Designing a minibinder against an HNH endonuclease

This site on an HNH endonuclease from Caudoviricetes mixes exposed leucines with arginine, lysine and glutamate. A binder has to cover the greasy side chains while leaving their charged neighbors either a partner or access to water.

Target sequence: MKKCDNCNKPFRINNIGSGGQNRMYCYECYPEGLSKRERSDLRYQLLREKANKAKMEIGCKLCGYNKTGYALDWHHHNDDKNYEPSNLLKRSWKAYQKEIAKCVLLCSNCHREVHYGVTEL

Starting binder, 67 residues: QKAYSSSALAYLELLIRAYKKSKNPPKRSFIAKVMEEEIEENPDDEDFKEVKKEIKKIIKELKKAKQ

Backbone model:
Amino acid sequence: MKKCDNCNKPFRINNIGSGGQNRMYCYECYPEGLSKRERSDLRYQLLREKANKAKMEIGCKLCGYNKTGYALDWHHHNDDKNYEPSNLLKRSWKAYQKEIAKCVLLCSNCHREVHYGVTEL
Amino acid sequence: QKAYSSSALAYLELLIRAYKKSKNPPKRSFIAKVMEEEIEENPDDEDFKEVKKEIKKIIKELKKAKQ
């Protein structure tokens, strides 16, 4: 018998794939076996990887760099920024896509070169 | 359109790898649910055929285990 970390009621693991032996919450509170925070963190982690893959496919607009999306930045060229795109991944993929539609993708080097006027878009 | 298709395939492969690497059953189940959502949102599946087949197999096995 385990205690639910949300409602404190006792419950049993039912040997179905959701949660298994590591389940911390009863099936009424969290049918999938992860806490609300754990699901949110995991979804954000996966969306970051999705964004990374999408950036690598696009690459830097100026030099074509695409080795990793973590070295590729969304640049708001027309001073039309409403949100930091990386923060929108915490909310939804659709919100992220809407904001990046305003942006040009630049690697970290080209992004700094554009910022300091060394290179033009 | 072509760029999204290639990155979507790479993402599905990443999800499968993350699923297989995880030793935490609730995490495995959550990743599988994300995989199910992703294959439903990708209409063109010629390049996705083998990956979708493996994902559907994973989801089917998890649904049987939940009984």

All structures and outcomes here were computed rather than measured, so every effect on binding is a prediction.

The starting binder engaged the site with its first two helices. Its Y11, L15 and V34 gathered around target L46, while F30 lay against target L34, R39, L42 and R43. Binder E37 and E38 formed salt bridges with target R43 and K50, respectively. Each variant was made from the template, the best design so far, and compared with it. Residues belong to the binder unless marked as the target's.

1. L14M+S29R+I31N+K66M gave a large predicted loss. In the template, L14 rested on target E49 and K53, I31 grazed target L42 and L46, and the other two positions had no stable contact. The variant could not be placed reliably on the target. A polar asparagine beside two leucines may have been costly, but its effect was not isolated.

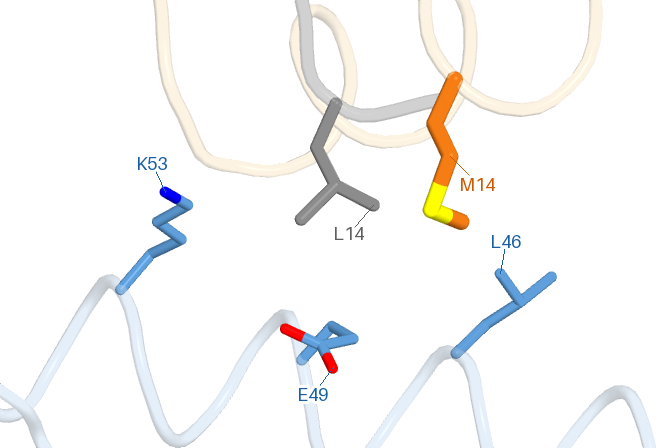
L14M overlaid on the template's pose near target L46, E49 and K53, with the old side chain gray, the new one orange and target residues blue. These views use one predicted model apiece and draw its polar contacts as dashes; the text counts only contacts that most of the models share.

2. F30M+A65S was predicted to bind far more weakly. No dependable binding mode emerged. Since A65, in the third helix, had no lasting contact, suspicion fell on F30M: flexible methionine may have been a poor substitute for the flat ring lying among the target's leucines and arginines.

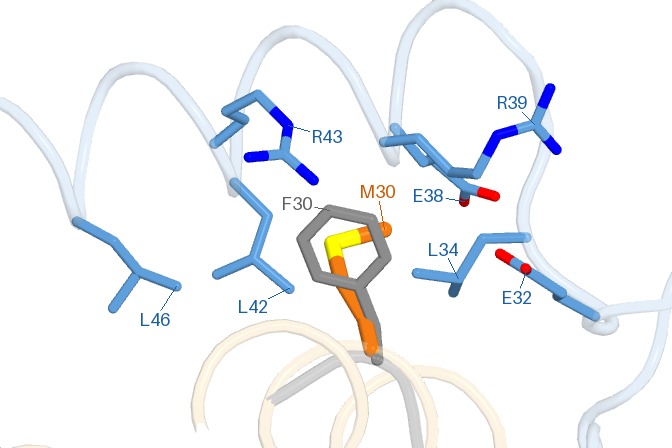
F30M overlaid on the template's pose, with target L34, R39, L42, R43 and L46.

3. P26G+K27V+F30V+K66H was predicted to be tolerated, with no net gain, and the template stayed. G26 gave up proline's packing on target G33 and L34, V27 still met target L42, and V30 reached only target R39 and L42. H66 made no steady contact. The binder shifted, bringing V34 against target R43 and E38 against target K50, which may have offset the smaller side chains.

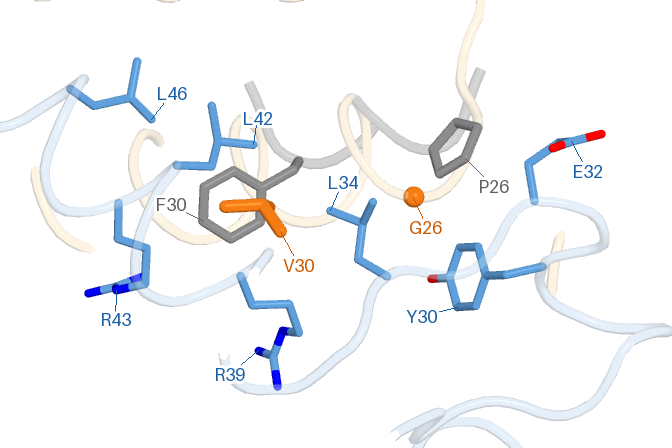
F30V and P26G with target Y30, L34, R39, L42 and R43.

4. With A3P+L14E+F30V+K33N, the modelled interaction became much weaker. A3 had packed on target E57, whereas K33 had no partner, and the variant found no convincing placement. L14E put an acid where leucine had touched target E49, so charge repulsion was one plausible cause.

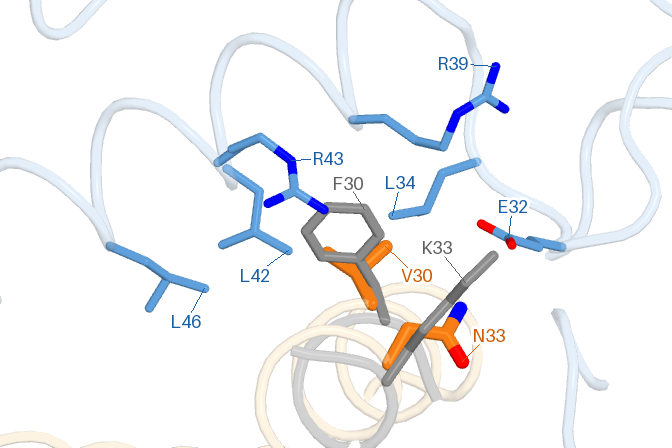
F30V and K33N overlaid on the template's pose near target L34, R39, L42 and R43.

5. S6R+P25V was predicted to bind more tightly and became the template. S6 had only brushed target E57, but the longer, positive arginine packed against it and formed a salt bridge. P25 had lacked a steady contact; in the shifted pose, V25 nestled among target loop residues N6, Y25, C29 and Y30. It also made a backbone hydrogen bond with target C29, perhaps because valine has the amide hydrogen that proline lacks. Nearby, K23 gained a hydrogen bond to target N6, and P26 met target Y30. Either mutation, or both, could have produced the gain.

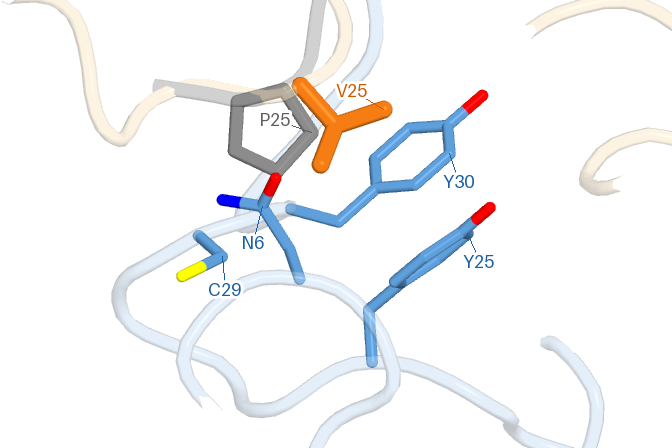
P25V with target N6, Y25, C29 and Y30, the old binder overlaid on the new pose.

6. A10E+V25D+V34S+E38D was predicted to be severely damaging. Three nonpolar contacts turned polar: A10 on target K53, V25 on the target's loops and V34 on target L46. The acid paired with target K50 was also shortened. No reliable pose remained, possibly because burying polar groups costs them their bonds to water.

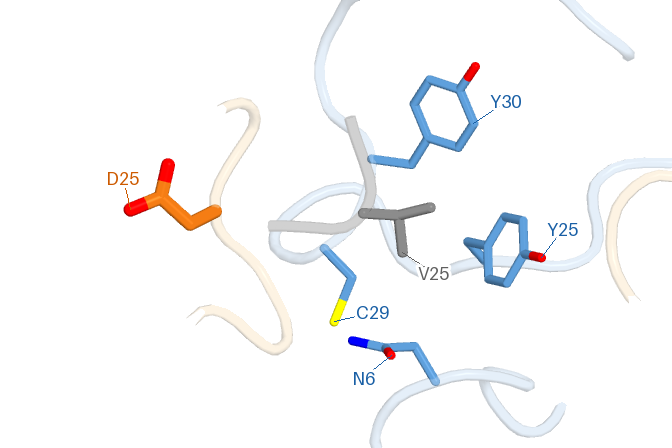
V25D overlaid on the template's pose among target N6, Y25, C29 and Y30.

7. A10P+K23Y+R28K+F30I was predicted to bind far worse. K23 and R28 had been near target N6, and F30 had spanned the leucine and arginine patch. Proline may have disrupted the first helix where A10 met target K53, although without a trustworthy pose the cause stayed open.

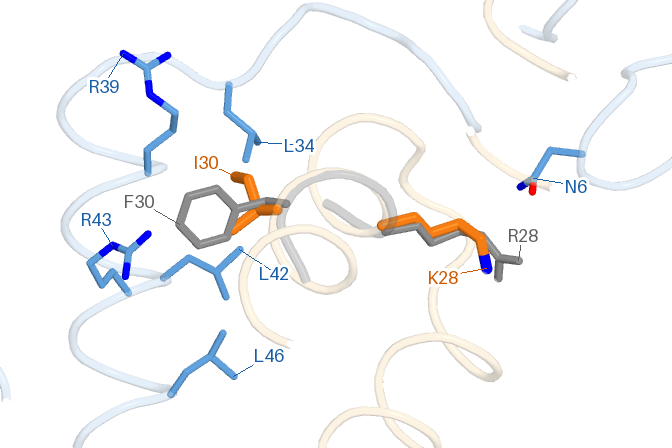
F30I and R28K overlaid on the template's pose, with target N6, L34, R39, L42 and R43.

8. A3V+R28P+V34L+E38A brought a steep predicted loss. A3 and R28 had touched the target only lightly, but E38A removed the charge that paired with target K50, and V34L added bulk against target L46. Proline could also have distorted the second helix. Any of these might explain why the variant had no clear binding mode.

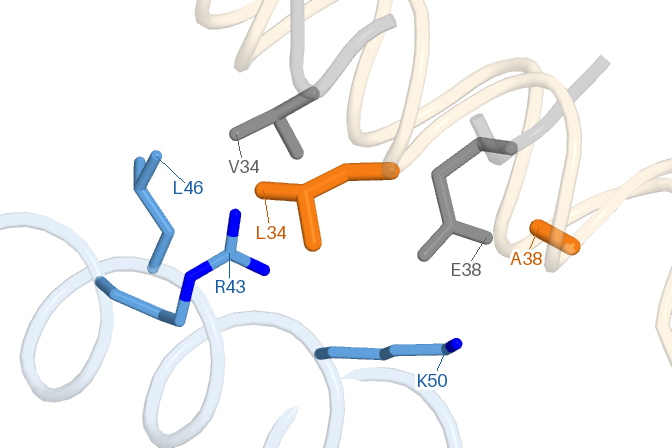
V34L and E38A overlaid on the template's pose beside target R43, L46 and K50.

9. For A3S+L14P+L15W+Q67A, predicted binding was much weaker. A3 and Q67 had been marginal contacts, whereas L14 had covered target E49 and K53, and L15 had met target L46. A mid-helix proline next to a bulky tryptophan plausibly spoiled this face, and the complex could not be modelled with confidence.

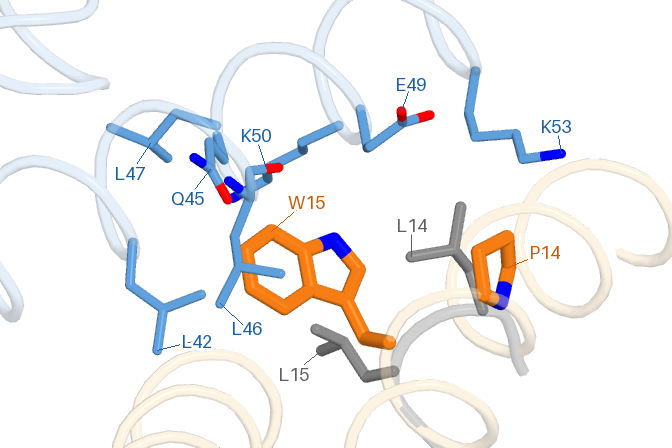
L15W and L14P overlaid on the template's pose near target L42, L46, E49 and K53.

10. L14F+F30V+E38Q+E50D weakened the modelled interaction greatly. The bound arrangement was uncertain. F30V had been tolerated in variant 3, and E50 had no stable contact. Neutral glutamine could not preserve the salt bridge from E38 to target K50, making it a suspect, though the combination itself may have mattered.

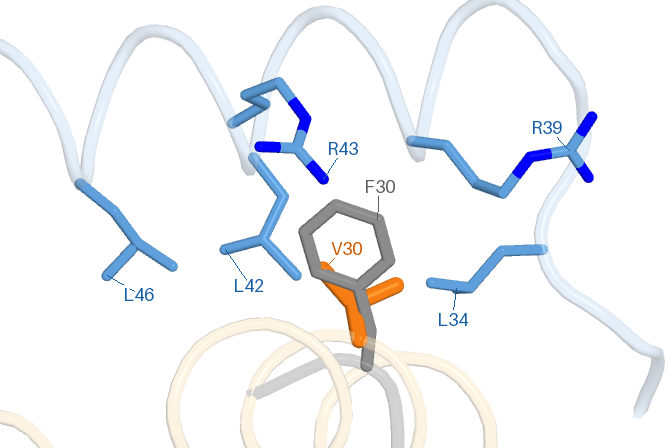
F30V overlaid on the template's pose, with target L34, R39, L42, R43 and L46.

11. Y11F+N24L+K27V+E38Y was predicted to be highly damaging. Y11 had hydrogen-bonded to the backbone of target L46, and phenylalanine lacks its hydroxyl. E38Y removed the acid facing target K50. N24 had skimmed a target loop, and K27 had rested on target L42. Losing two polar links together may have been too costly, but no firm pose was available to check.

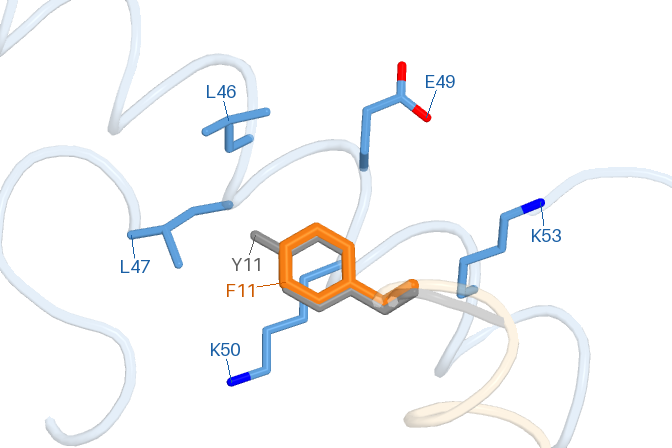
Y11F overlaid on the template's pose beside target L46, E49 and K50.

12. K2S+P26G+K27V+I58L produced a predicted gain and was carried forward. G26 traded proline's packing on target Y30, G33 and L34 for glancing contacts. V27 lay on target L34, where lysine had lain on target L42, and F30 extended its reach to target L46. Meanwhile, K23 lost its hydrogen bond to target N6, and V25 lost touch with target Y30. Positions 2 and 58 had no steady partners. This mixed exchange did not clearly explain the gain.

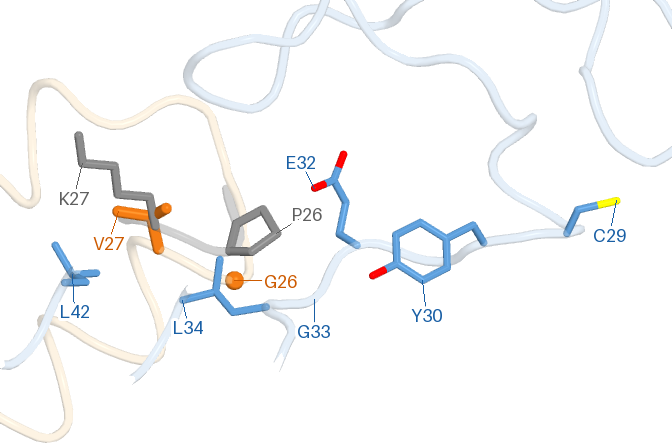
P26G and K27V with target Y30, E32, G33, L34 and L42.

13. R6L+L15E+N24L+I31V was predicted to bind much worse. R6L abolished the salt bridge with target E57, and L15E put a charge where leucine had packed on target L46. These seemed likelier causes than the mutations at N24 and I31, which had little or no contact, but the variant had no well-defined pose.

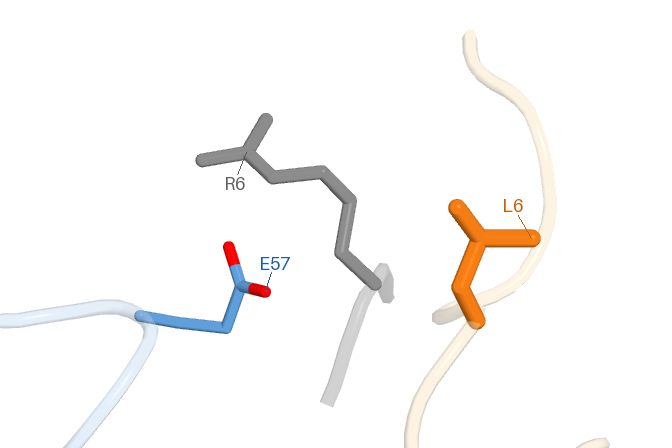
R6L overlaid on the template's pose beside target E57.

14. S7A+L14F+S29R+K66Q was predicted to be advantageous and became the template. A7 kept serine's contacts with target A54 and E57 but left target K53. L14 had by now touched only target E49, and the larger F14 also covered target L46. R29 hydrogen-bonded to target Y30, where serine had made no steady contact, and V25 regained its packing on that tyrosine. Q66 merely grazed target Y25. L14F and S29R had each appeared in a heavy predicted loss, a reminder that a group's result need not apply to each member.

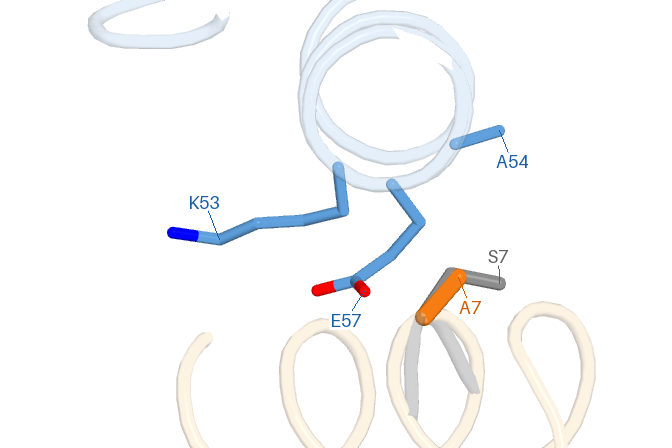
S7A with target K53, A54 and E57, the old binder overlaid on the new pose.

15. F30V+F48L left predicted binding about the same and was not adopted. Valine held target R39 and L42 but gave up target L34, R43 and L46, and V25 slipped off target N6. Position 48 had no stable contact. As in variant 3, V34 picked up target R43; Y11 also reached target K53, so other residues may have compensated.

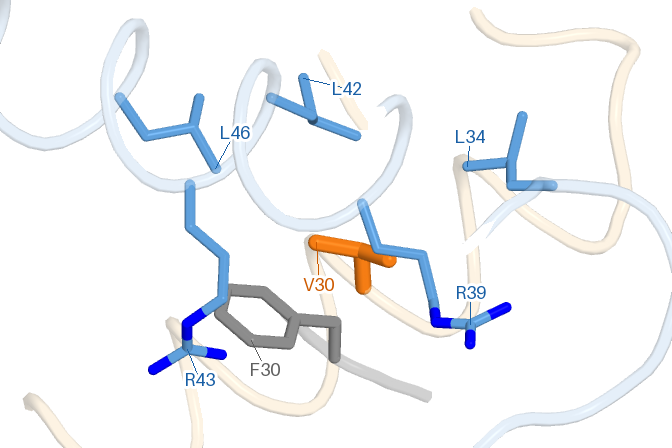
F30V with target L34, R39, L42, R43 and L46.

16. A3S+K23M+R28L+I31F caused a large predicted loss. F31 packed on target L42 and L46, where isoleucine had scarcely reached, but L28 lost arginine's hydrogen bond to target N6. Faint contacts at positions 3 and 23 vanished. The binder shifted, gaining some packing while breaking the R6 salt bridge to target E57 and the Y11 hydrogen bond to target L46. The added nonpolar contact apparently could not repay those polar links.

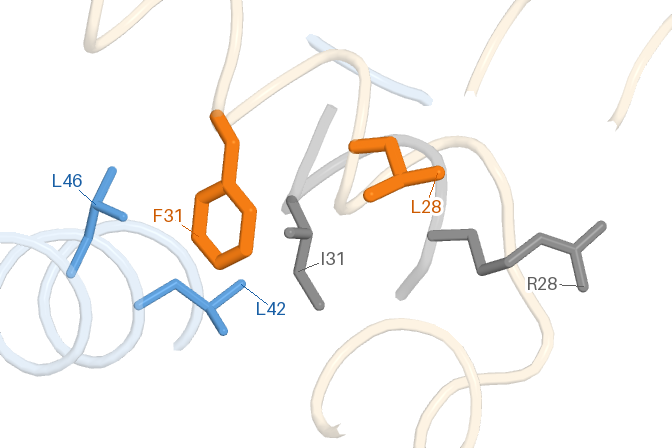
I31F and R28L with target L42 and L46, the old binder overlaid on the new pose.

17. Y11F+R28K+F30L+L62F was predicted to be neutral, leaving the template in place. F11 kept the ring's packing without the hydrogen bond, K28 lost target N6, and L30 covered target R39, L42 and R43. F62 had no steady partner. In the shifted pose, V25 lost its backbone bond to target C29 and F14 left target L46, perhaps balanced by a salt bridge from E37 to target R43. The Y11 hydroxyl was thus dispensable in this setting.

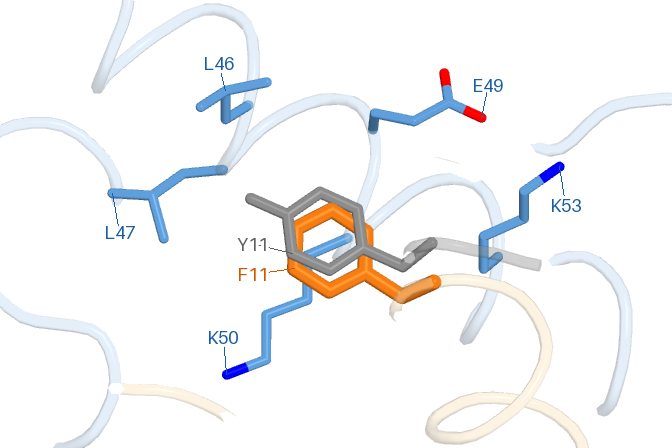
Y11F with target L46, L47, E49, K50 and K53.

Variant 14 was the best design overall and was predicted to bind far better than the start. It combined S6R+P25V, K2S+P26G+K27V+I58L and S7A+L14F+S29R+K66Q.

Final binder: QSAYSRAALAYLEFLIRAYKKSKNVGVRRFIAKVMEEEIEENPDDEDFKEVKKEIKKLIKELKKAQQ

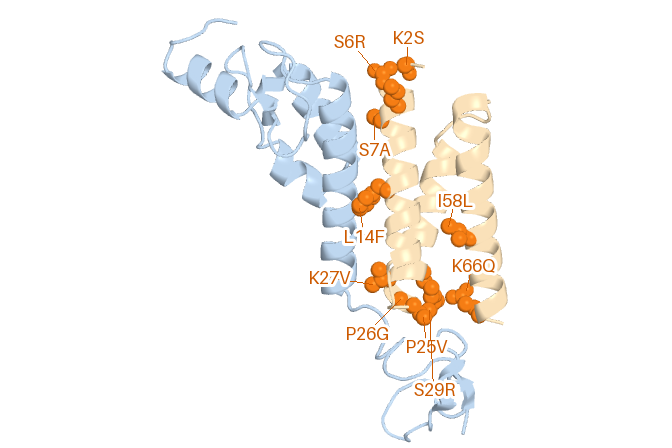
The final complex, with the target pale blue, the binder pale orange and side chains that differ from the start as orange spheres.

The predictions favor a nonpolar cover over target L46, built from aromatic rings at binder positions 11 and 14 together with L15, F30 and V34. Position 30 accepted valine or leucine in some combinations, though the methionine variant fared badly. Small A7 and A10 fit against the target helix, where R17 remained close to the like charge of target K53.

Around this center, the favored design pairs R6 with target E57 and E38 with target K50. Every variant that replaced E38 suffered a large predicted loss, although none changed it alone. On the target's loops, V25 supplies compact packing and a backbone hydrogen bond, while long arginines at 28 and 29 reach target N6 and Y30. The predictions argue against prolines within the binding helices, acids on nonpolar contacts, and extra bulk that comes at the expense of the surrounding salt bridges and hydrogen bonds.